Interviewer: What is the target, and where does the binder sit?

Designer: The target is a bacterial enzyme of the catechol 2,3-dioxygenase-like lactoylglutathione lyase family. The site takes in a helix, the loop after it, nearby strand residues and the C-terminal tail. The structures here are computed, so every effect on binding is a prediction rather than a measurement.

Interviewer: The target sequence is: MHVKLDHCVLHVSDWERSNVFYRDVLFAEVVPHKGHWAYRFERGQLNLHGPGATPRPVAHIPVAPGGSDLCFEWDGPISTAISHLGRHDVEIELGPLPRFGSRGNGTSIYFRDPDGSLLEFISYAENA

The starting minibinder, 89 residues long, is: GLSRAEQIAAIRAEMDRVREEKGKPYQERRARAARAGRSRLNAEDLEYLQDVLEIFRELVRAKRKFKAEGMRESDPEYQAIEALMERLA

Predicted starting complex, target first:
């Protein structure tokens, strides 16, 4: 018997702004969820807290806007992630630099979502 | 301060310098690695990609600043920034 990470919670302060960002920058499928939205990815999803939502139960310290630290695997060379963020006017805060992720050693860059949550792309394409 | 055209020209000049001085050697190293069946980035590769990242950051910041000052997507400066981003990609 094994478990798989199915979803985590992200808190957004503005539904439309966050939906556009995650759809266009993270390639999320924005799906209806509990009267609002969730962001679905190839493997797993982010369930959202946000304006007008009253989720139960919540963490002892509930996830706040800007309070997440999430890493997504970039499918390709890290240089293509850099150009992707540039084309979407997303400022890259740090990288590229070596990082250890779920598939071993990779190369990462860091940026922010609209609420200031820390996001990371990690690529394994250049670390064979 | 510098005009928008002067700021864009400065970024273009730095991009051209980085591509000539580090980008061409980088492409040669990647081609050589590919022929040898390797894909690992060495420290020199990371340094070049960090320079590329800094150029993208400057372009994003310039576009954001000029838009706040009233630059429209139809303006030649906007199109010049977009062309530099595409060329650098």
């Amino acid at each position: 018997m094994h478990v798989k990470l199915d979803h985590c919670v992200l808190h957004v302060s503005d539904w439309e702004r966050s939906n556009v960002f995650y759809r266009d920058v993270l390639f999320a499928e924005v799906v209806p969820h509990k009267g609002h939205w969730a962001y679905r990815f190839e493997r797993g999803q982010l369930n959202l807290h946000g304006p007008g939502a009253t989720p139960r139960p919540v963490a002892h310290i509930p996830v706040a806007p800007g309070g997440s630290d999430l890493c997504f695997e970039w499918d390709g060379p890290i240089s293509t992630a850099i150009s992707h963020l540039g084309r979407h006017d997303v400022e890259i805060e740090l990288g590229p630099l070596p990082r250890f992720g779920s598939r071993g050693n990779g190369t990462s860059i860091y940026f922010r979502d609209p609420d200031g949550s820390l996001l990371e792309f990690i690529s394994y394409a250049e670390n064979a | 301060g510098l005009s928008r055209a002067e700021q864009i020209a400065a970024i273009r000049a730095e991009m051209d310098r980085v591509r000539e001085e580090k980008g061409k050697p980088y492409q040669e190293r990647r081609a050589r690695a590919a022929r040898a069946g390797r894909s690992r980035l060495n420290a020199e590769d990371l340094e070049y990609l960090q320079d590329v990242l800094e150029i993208f950051r400057e372009l994003v910041r310039a576009k954001r600043k000029f838009k706040a000052e009233g630059m429209r997507e139809s303006d030649p400066e906007y199109q010049a920034i977009e062309a530099l981003m595409e060329r650098l990609a």

How do they meet?

Designer: The binder's second helix lies across the target's nonpolar Ile82, Ile92 and Pro96 and its acidic Asp89 and Glu91, while a binder loop meets the tail at target Glu126. Each binder mutant is compared with the incumbent, the best design so far.

Interviewer: Explain what Phe56Gln does to binding.

Designer: It greatly enhances predicted binding and becomes the incumbent. In the second helix, phenylalanine rests against target Ile82, Ser83 and Gly86. Glutamine trades Ser83 for Ile92 and hydrogen bonds to the target's Val90 backbone. A slim amide that can pair with backbone probably suits this spot better than a ring.

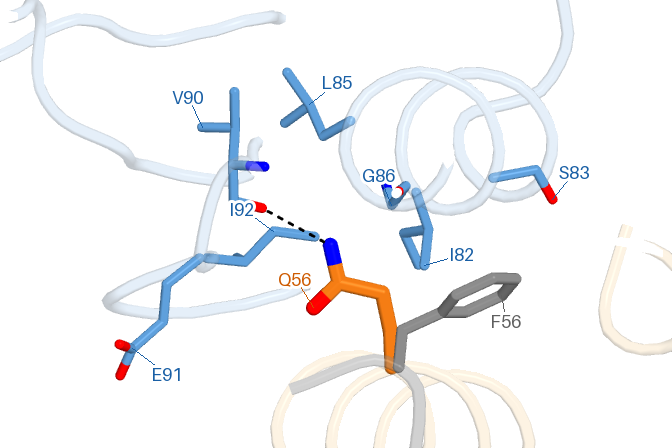
Phe56Gln, with the old side chain gray, the new one orange and target residues, including Ile82, Gly86, Val90 and Ile92, blue. Dashes in these pictures mark polar contacts in a single prediction; the text counts only contacts that most of the models share.

Interviewer: Does Arg64Tyr cost us anything in binding?

Designer: Yes, predicted binding falls, so arginine stays. Farther along the same helix, it forms a salt bridge with target Glu91. Tyrosine leans on target Asp89 instead, and a neutral ring is probably a poor exchange for positive charge beside two acids.

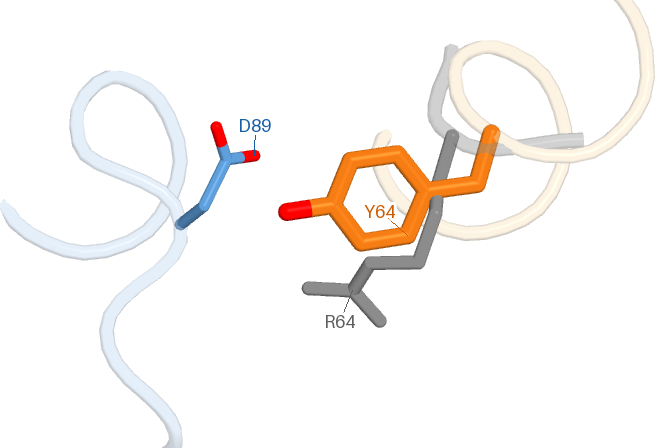
Arg64Tyr near target Asp89, with the old binder laid onto the new pose.

Interviewer: Predict the consequence of Arg40Pro for target engagement.

Designer: Essentially no change is expected, and the incumbent stands. This loop arginine only grazes target Asn105 and Glu126, and proline is just as marginal against Glu126 and Asn127. The side chain seems to contribute little.

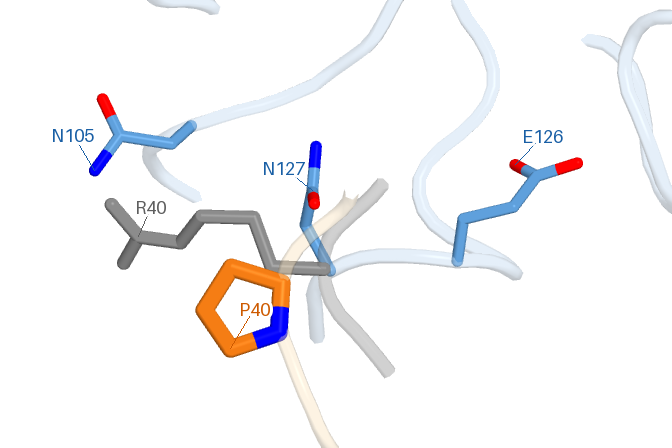
Arg40Pro with target Asn105, Glu126 and Asn127.

Interviewer: Were the binder to carry Leu53His, how would it fare?

Designer: Far worse than the incumbent, by prediction. Leucine, in the second helix, nestles among target Ile82, Ile92, Gly95 and Pro96. Histidine hydrogen bonds to the Ile92 and Gly95 backbones but packs only against Ile92. Those bonds apparently cannot repay putting a polar ring into a greasy patch.

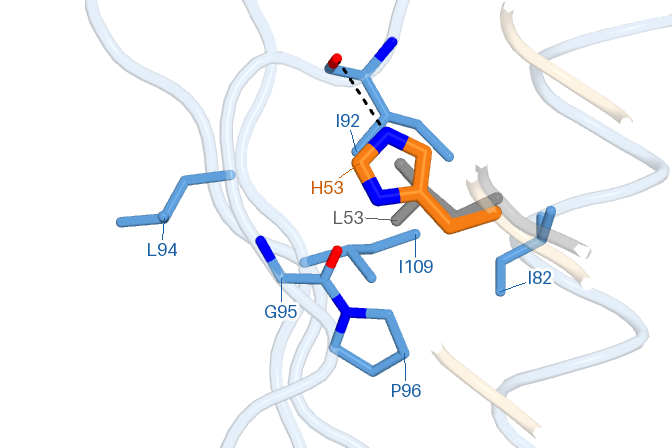
Leu53His among target Ile82, Ile92, Gly95 and Pro96.

Interviewer: What does Arg61Tyr do to binding?

Designer: It impairs modelled binding and is set aside. This second-helix arginine lies against target Glu91 and pairs with its charge, whereas tyrosine finds no stable partner. Neighbouring contacts shift too, but the missing salt bridge is the simplest explanation.

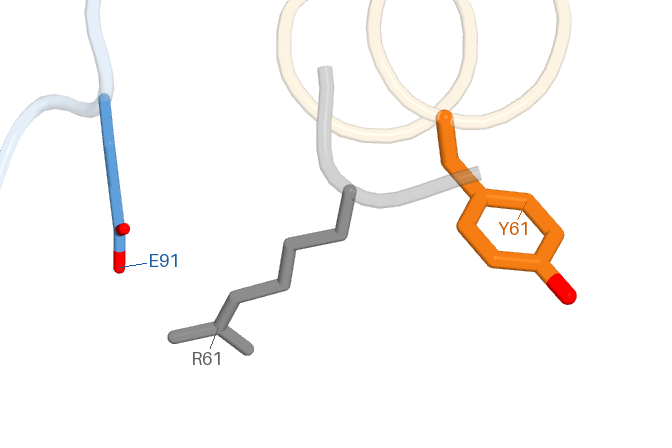
Arg61Tyr beside target Glu91.

Interviewer: Is there any cost to Arg64Ser?

Designer: Yes, binding is predicted to weaken. The bridge to target Glu91 goes, and the short serine makes no lasting contact. With both a large and a small neutral replacement falling behind, arginine's charge and reach look like the useful features, and it stays.

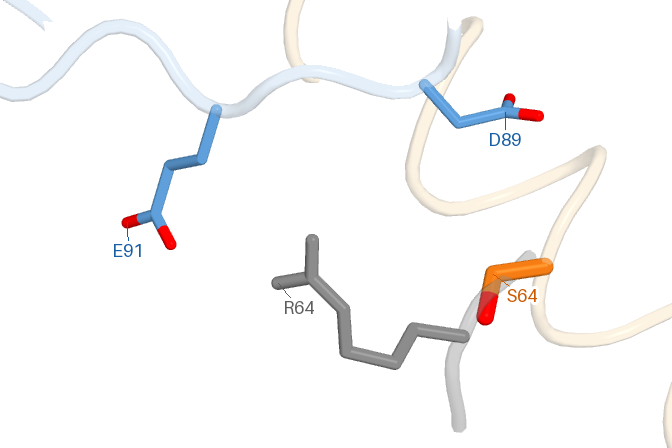
Arg64Ser with target Asp89 and Glu91.

Interviewer: What do you predict for engagement with Lys63Asn?

Designer: Weaker engagement is expected, so lysine remains. From the second helix it packs against target Asp89 and forms a salt bridge, while asparagine offers only a neutral hydrogen bond. Binder Arg64 picks up a bridge to that aspartate, apparently without making up the difference.

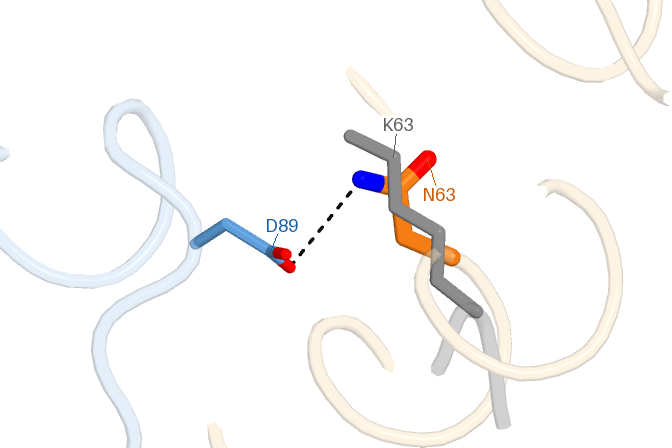
Lys63Asn beside target Asp89.

Interviewer: How would a Met85Asp mutant fare against the incumbent?

Designer: Much worse, the prediction says. Methionine reaches from the binder's third helix to target Gly86. Aspartate loses that contact, and nothing else at the interface changes. Besides removing nonpolar packing, it may bring an unwelcome negative charge toward the target's acidic loop.

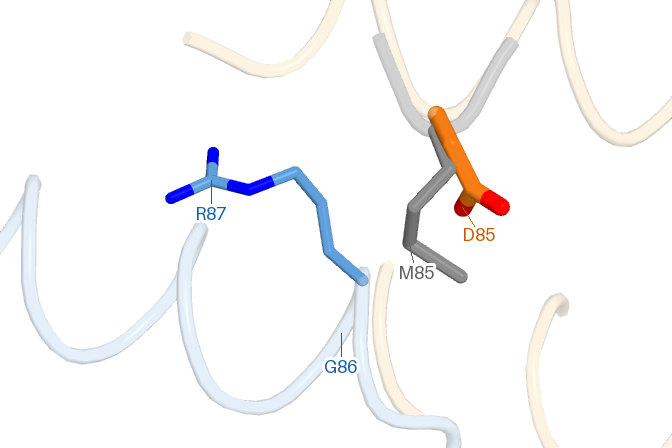
Met85Asp with target Gly86 and Arg87.

Interviewer: Explain the effect of Gln50Arg.

Designer: It leaves predicted binding about the same, and glutamine is kept. Both side chains lie against target Pro96 from the second helix, but only glutamine hydrogen bonds to its backbone. That bond seems dispensable while the packing remains.

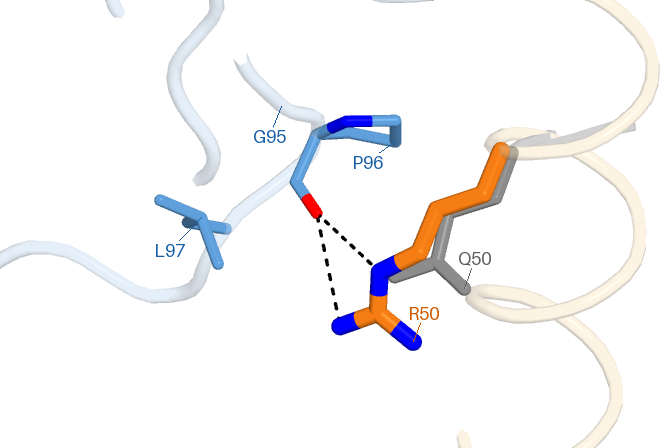
Gln50Arg with target Gly95, Pro96 and Leu97.

Interviewer: Does Gln56Tyr cost us anything?

Designer: Yes, a great deal of predicted binding, so glutamine stays. Tyrosine touches target Ile82, Ser83 and Gly86, just as phenylalanine does, and gives up the Ile92 contact and the Val90 backbone bond. Its hydroxyl apparently cannot stand in for the flexible amide.

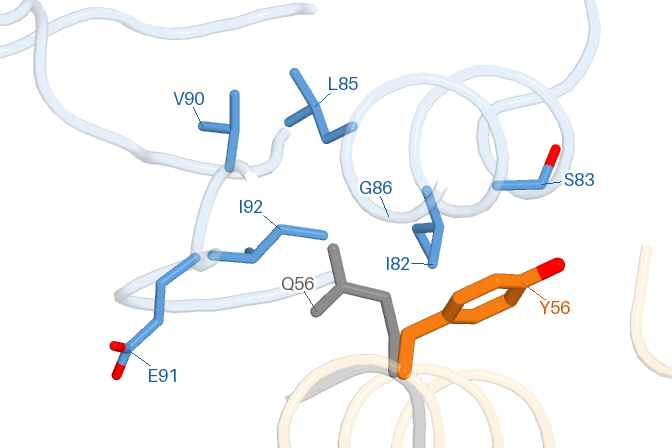
Gln56Tyr with target Ile82, Ser83, Gly86, Val90 and Ile92.

Interviewer: Predict how Arg57His affects engagement.

Designer: It is expected to weaken, leaving the incumbent in place. Both residues hydrogen bond from the second helix to the backbone of target Ile92, but only arginine also packs against it. The longer chain may fit better, although several other contacts rearrange and blur the cause.

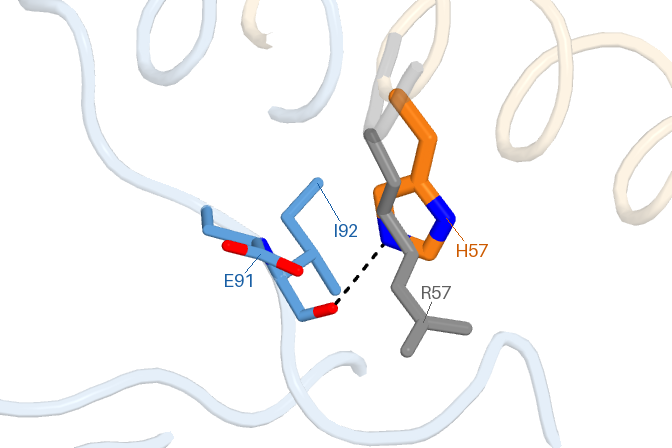
Arg57His beside target Glu91 and Ile92.

Interviewer: Were the binder to carry Val60Ile, how would it compare?

Designer: It is predicted to do better, and joins Gln56 in the new incumbent. This second-helix valine touches target Asp89, Val90 and Glu91, while the larger isoleucine touches only Asp89. Binder Gln56 moves its hydrogen bond to the target's Ile82 backbone, and binder Leu46 and Arg57 gain packing against target Pro96 and Glu91 respectively. Binder Leu53 loses some packing, though, so the contacts don't clearly explain the gain.

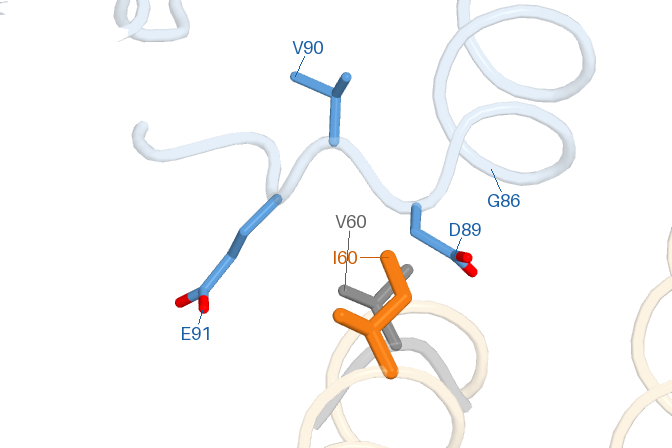
Val60Ile with target Gly86, Asp89, Val90 and Glu91.

Interviewer: Explain what Arg61Ala does.

Designer: It severely impairs computed binding and is dropped. Alanine has neither the length nor the charge to keep the salt bridge with target Glu91. Together with the tyrosine mutant, this suggests the charge pair matters.

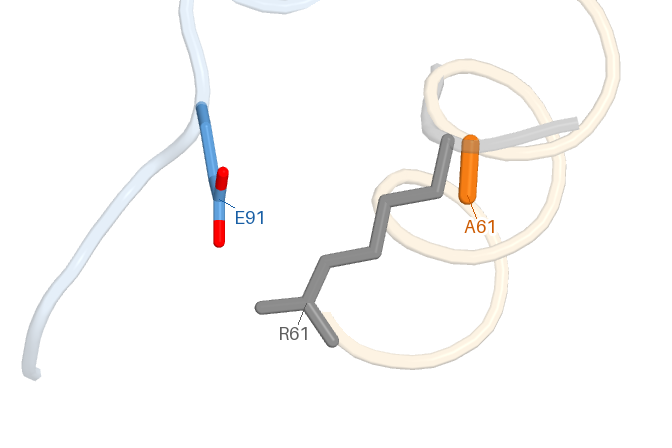
Arg61Ala beside target Glu91.

Interviewer: Do we pay anything for Leu53Val?

Designer: No, it gains predicted binding and becomes the incumbent, carrying Gln56 and Ile60 along. In this background leucine packs only against target Ile92, whereas valine meets Ile82 as well. A compact side chain that stays nonpolar, unlike histidine, may seat the helix better. Meanwhile target Glu126 gains a salt bridge with binder Arg30 and loses a backbone bond with binder Arg40.

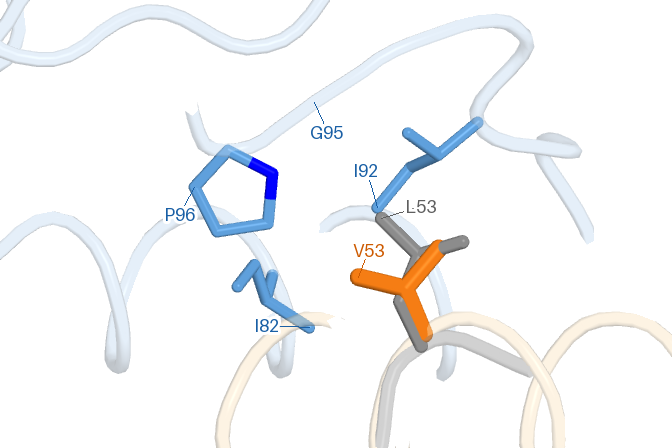
Leu53Val among target Ile82, Ile92, Gly95 and Pro96.

Interviewer: What follows for engagement from Ser39Arg?

Designer: No real change is predicted, so serine stays. In the binder's loop it rests on target Glu126 and hydrogen bonds to the Ala125 and Ala128 backbones. Arginine merely brushes that tail. Perhaps bonds to a chain end, which is often mobile, are worth little.

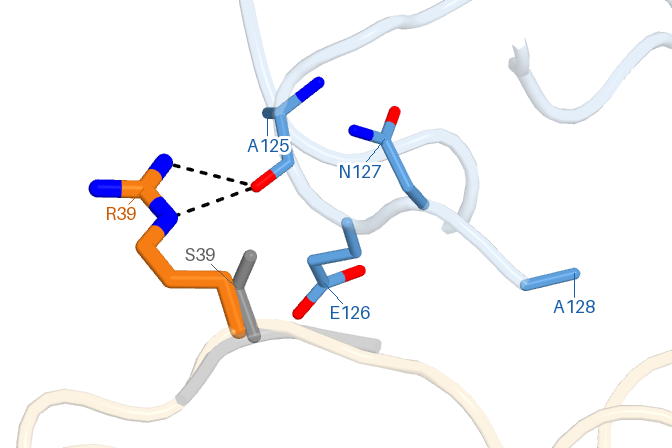
Ser39Arg with target Ala125, Glu126, Asn127 and Ala128.

Interviewer: How would Arg40Pro fare on this incumbent?

Designer: On par with it, by prediction, and it isn't adopted. Arginine skims the target's tail, while proline settles against target Ala128. The added contact brings no evident benefit, and the loop appears to tolerate a rigid residue in either background.

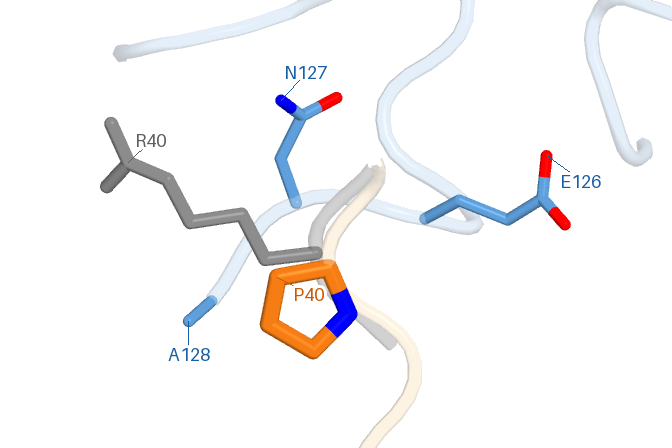
Arg40Pro with target Glu126, Asn127 and Ala128.

Interviewer: What does Leu49Ile do to binding?

Designer: It sharply impairs predicted binding, so leucine remains. Early in the second helix, leucine lies on target Pro96. Isoleucine keeps that and adds target Ile78, so the local contacts don't explain the drop. Farther off, target Glu126 loses its bridge to binder Arg30 and its backbone bond with binder Leu41. Branching nearer the backbone may shift how the binder sits.

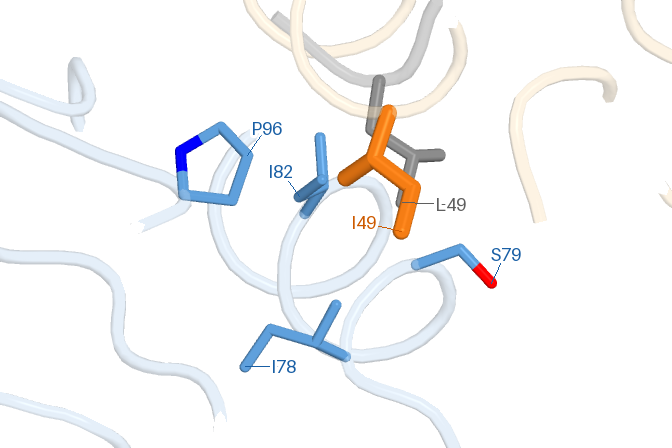
Leu49Ile with target Ile78, Ser79, Ile82 and Pro96.

Interviewer: Does Arg40His cost any binding?

Designer: No, modelled binding holds, and the incumbent is unchanged. Histidine, like arginine, hardly reaches target Glu126, Asn127 and Ala128. Binder Arg30 loses its bridge to target Glu126 here too, which suggests that bridge alone is not decisive.

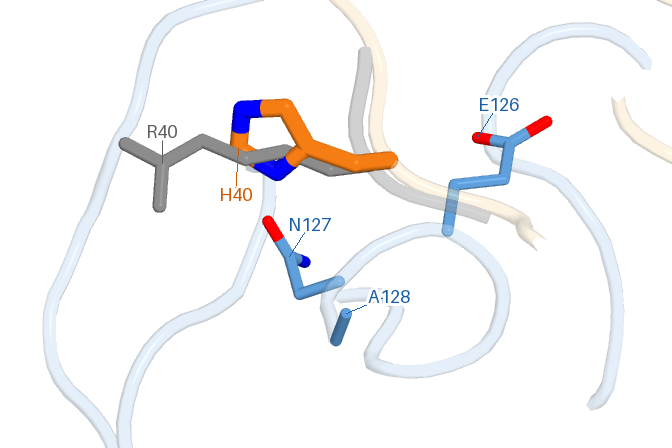
Arg40His with target Glu126, Asn127 and Ala128.

Interviewer: Predict the consequence of Gln56Gly.

Designer: Weaker engagement is expected, and glutamine stays. Glycine gives up the backbone bond to target Ile82 and the packing against Ile82 and Gly86, and binder Met85 also slips off target Gly86. The lost contacts are the likely cause, though glycine can also loosen a helix.

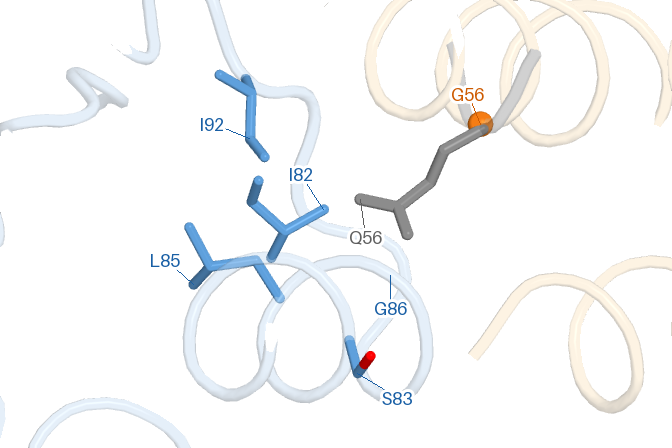
Gln56Gly with target Ile82, Ser83, Gly86 and Ile92.

Interviewer: Which design comes out best overall?

Designer: The one with the substitutions Leu53Val/Phe56Gln/Val60Ile. It is predicted to bind far better than the start, and its interface is modelled with confidence. Its sequence is: GLSRAEQIAAIRAEMDRVREEKGKPYQERRARAARAGRSRLNAEDLEYLQDVVEIQRELIRAKRKFKAEGMRESDPEYQAIEALMERLA

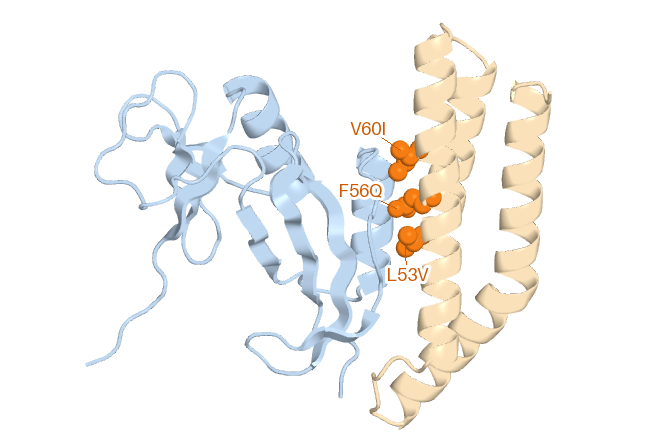
The whole final complex, target pale blue and binder pale orange, with the Leu53Val/Phe56Gln/Val60Ile side chains as orange spheres.

Interviewer: So what does this target want from a binder?

Designer: The predictions favor a helix that is largely nonpolar at one end of its binding face and positive at the other. Against target Pro96, Ile82 and Ile92, they prefer leucine at binder position 49 and a compact valine at 53. In the middle they favor glutamine at 56, whose amide can reach target backbone, and isoleucine over valine at 60. Around target Asp89 and Glu91 they favor the binder's long, basic Arg57, Arg61, Lys63 and Arg64, with binder Met85 covering target Gly86 from the third helix.

They argue against aromatic rings or glycine at 56, histidine at 53 or 57, aspartate at 85 and neutral replacements at 61, 63 or 64. Even a conservative substitution needs care, as isoleucine at 49 shows. Binder positions 39, 40 and 50 tolerate the substitutions tried, with no predicted gain.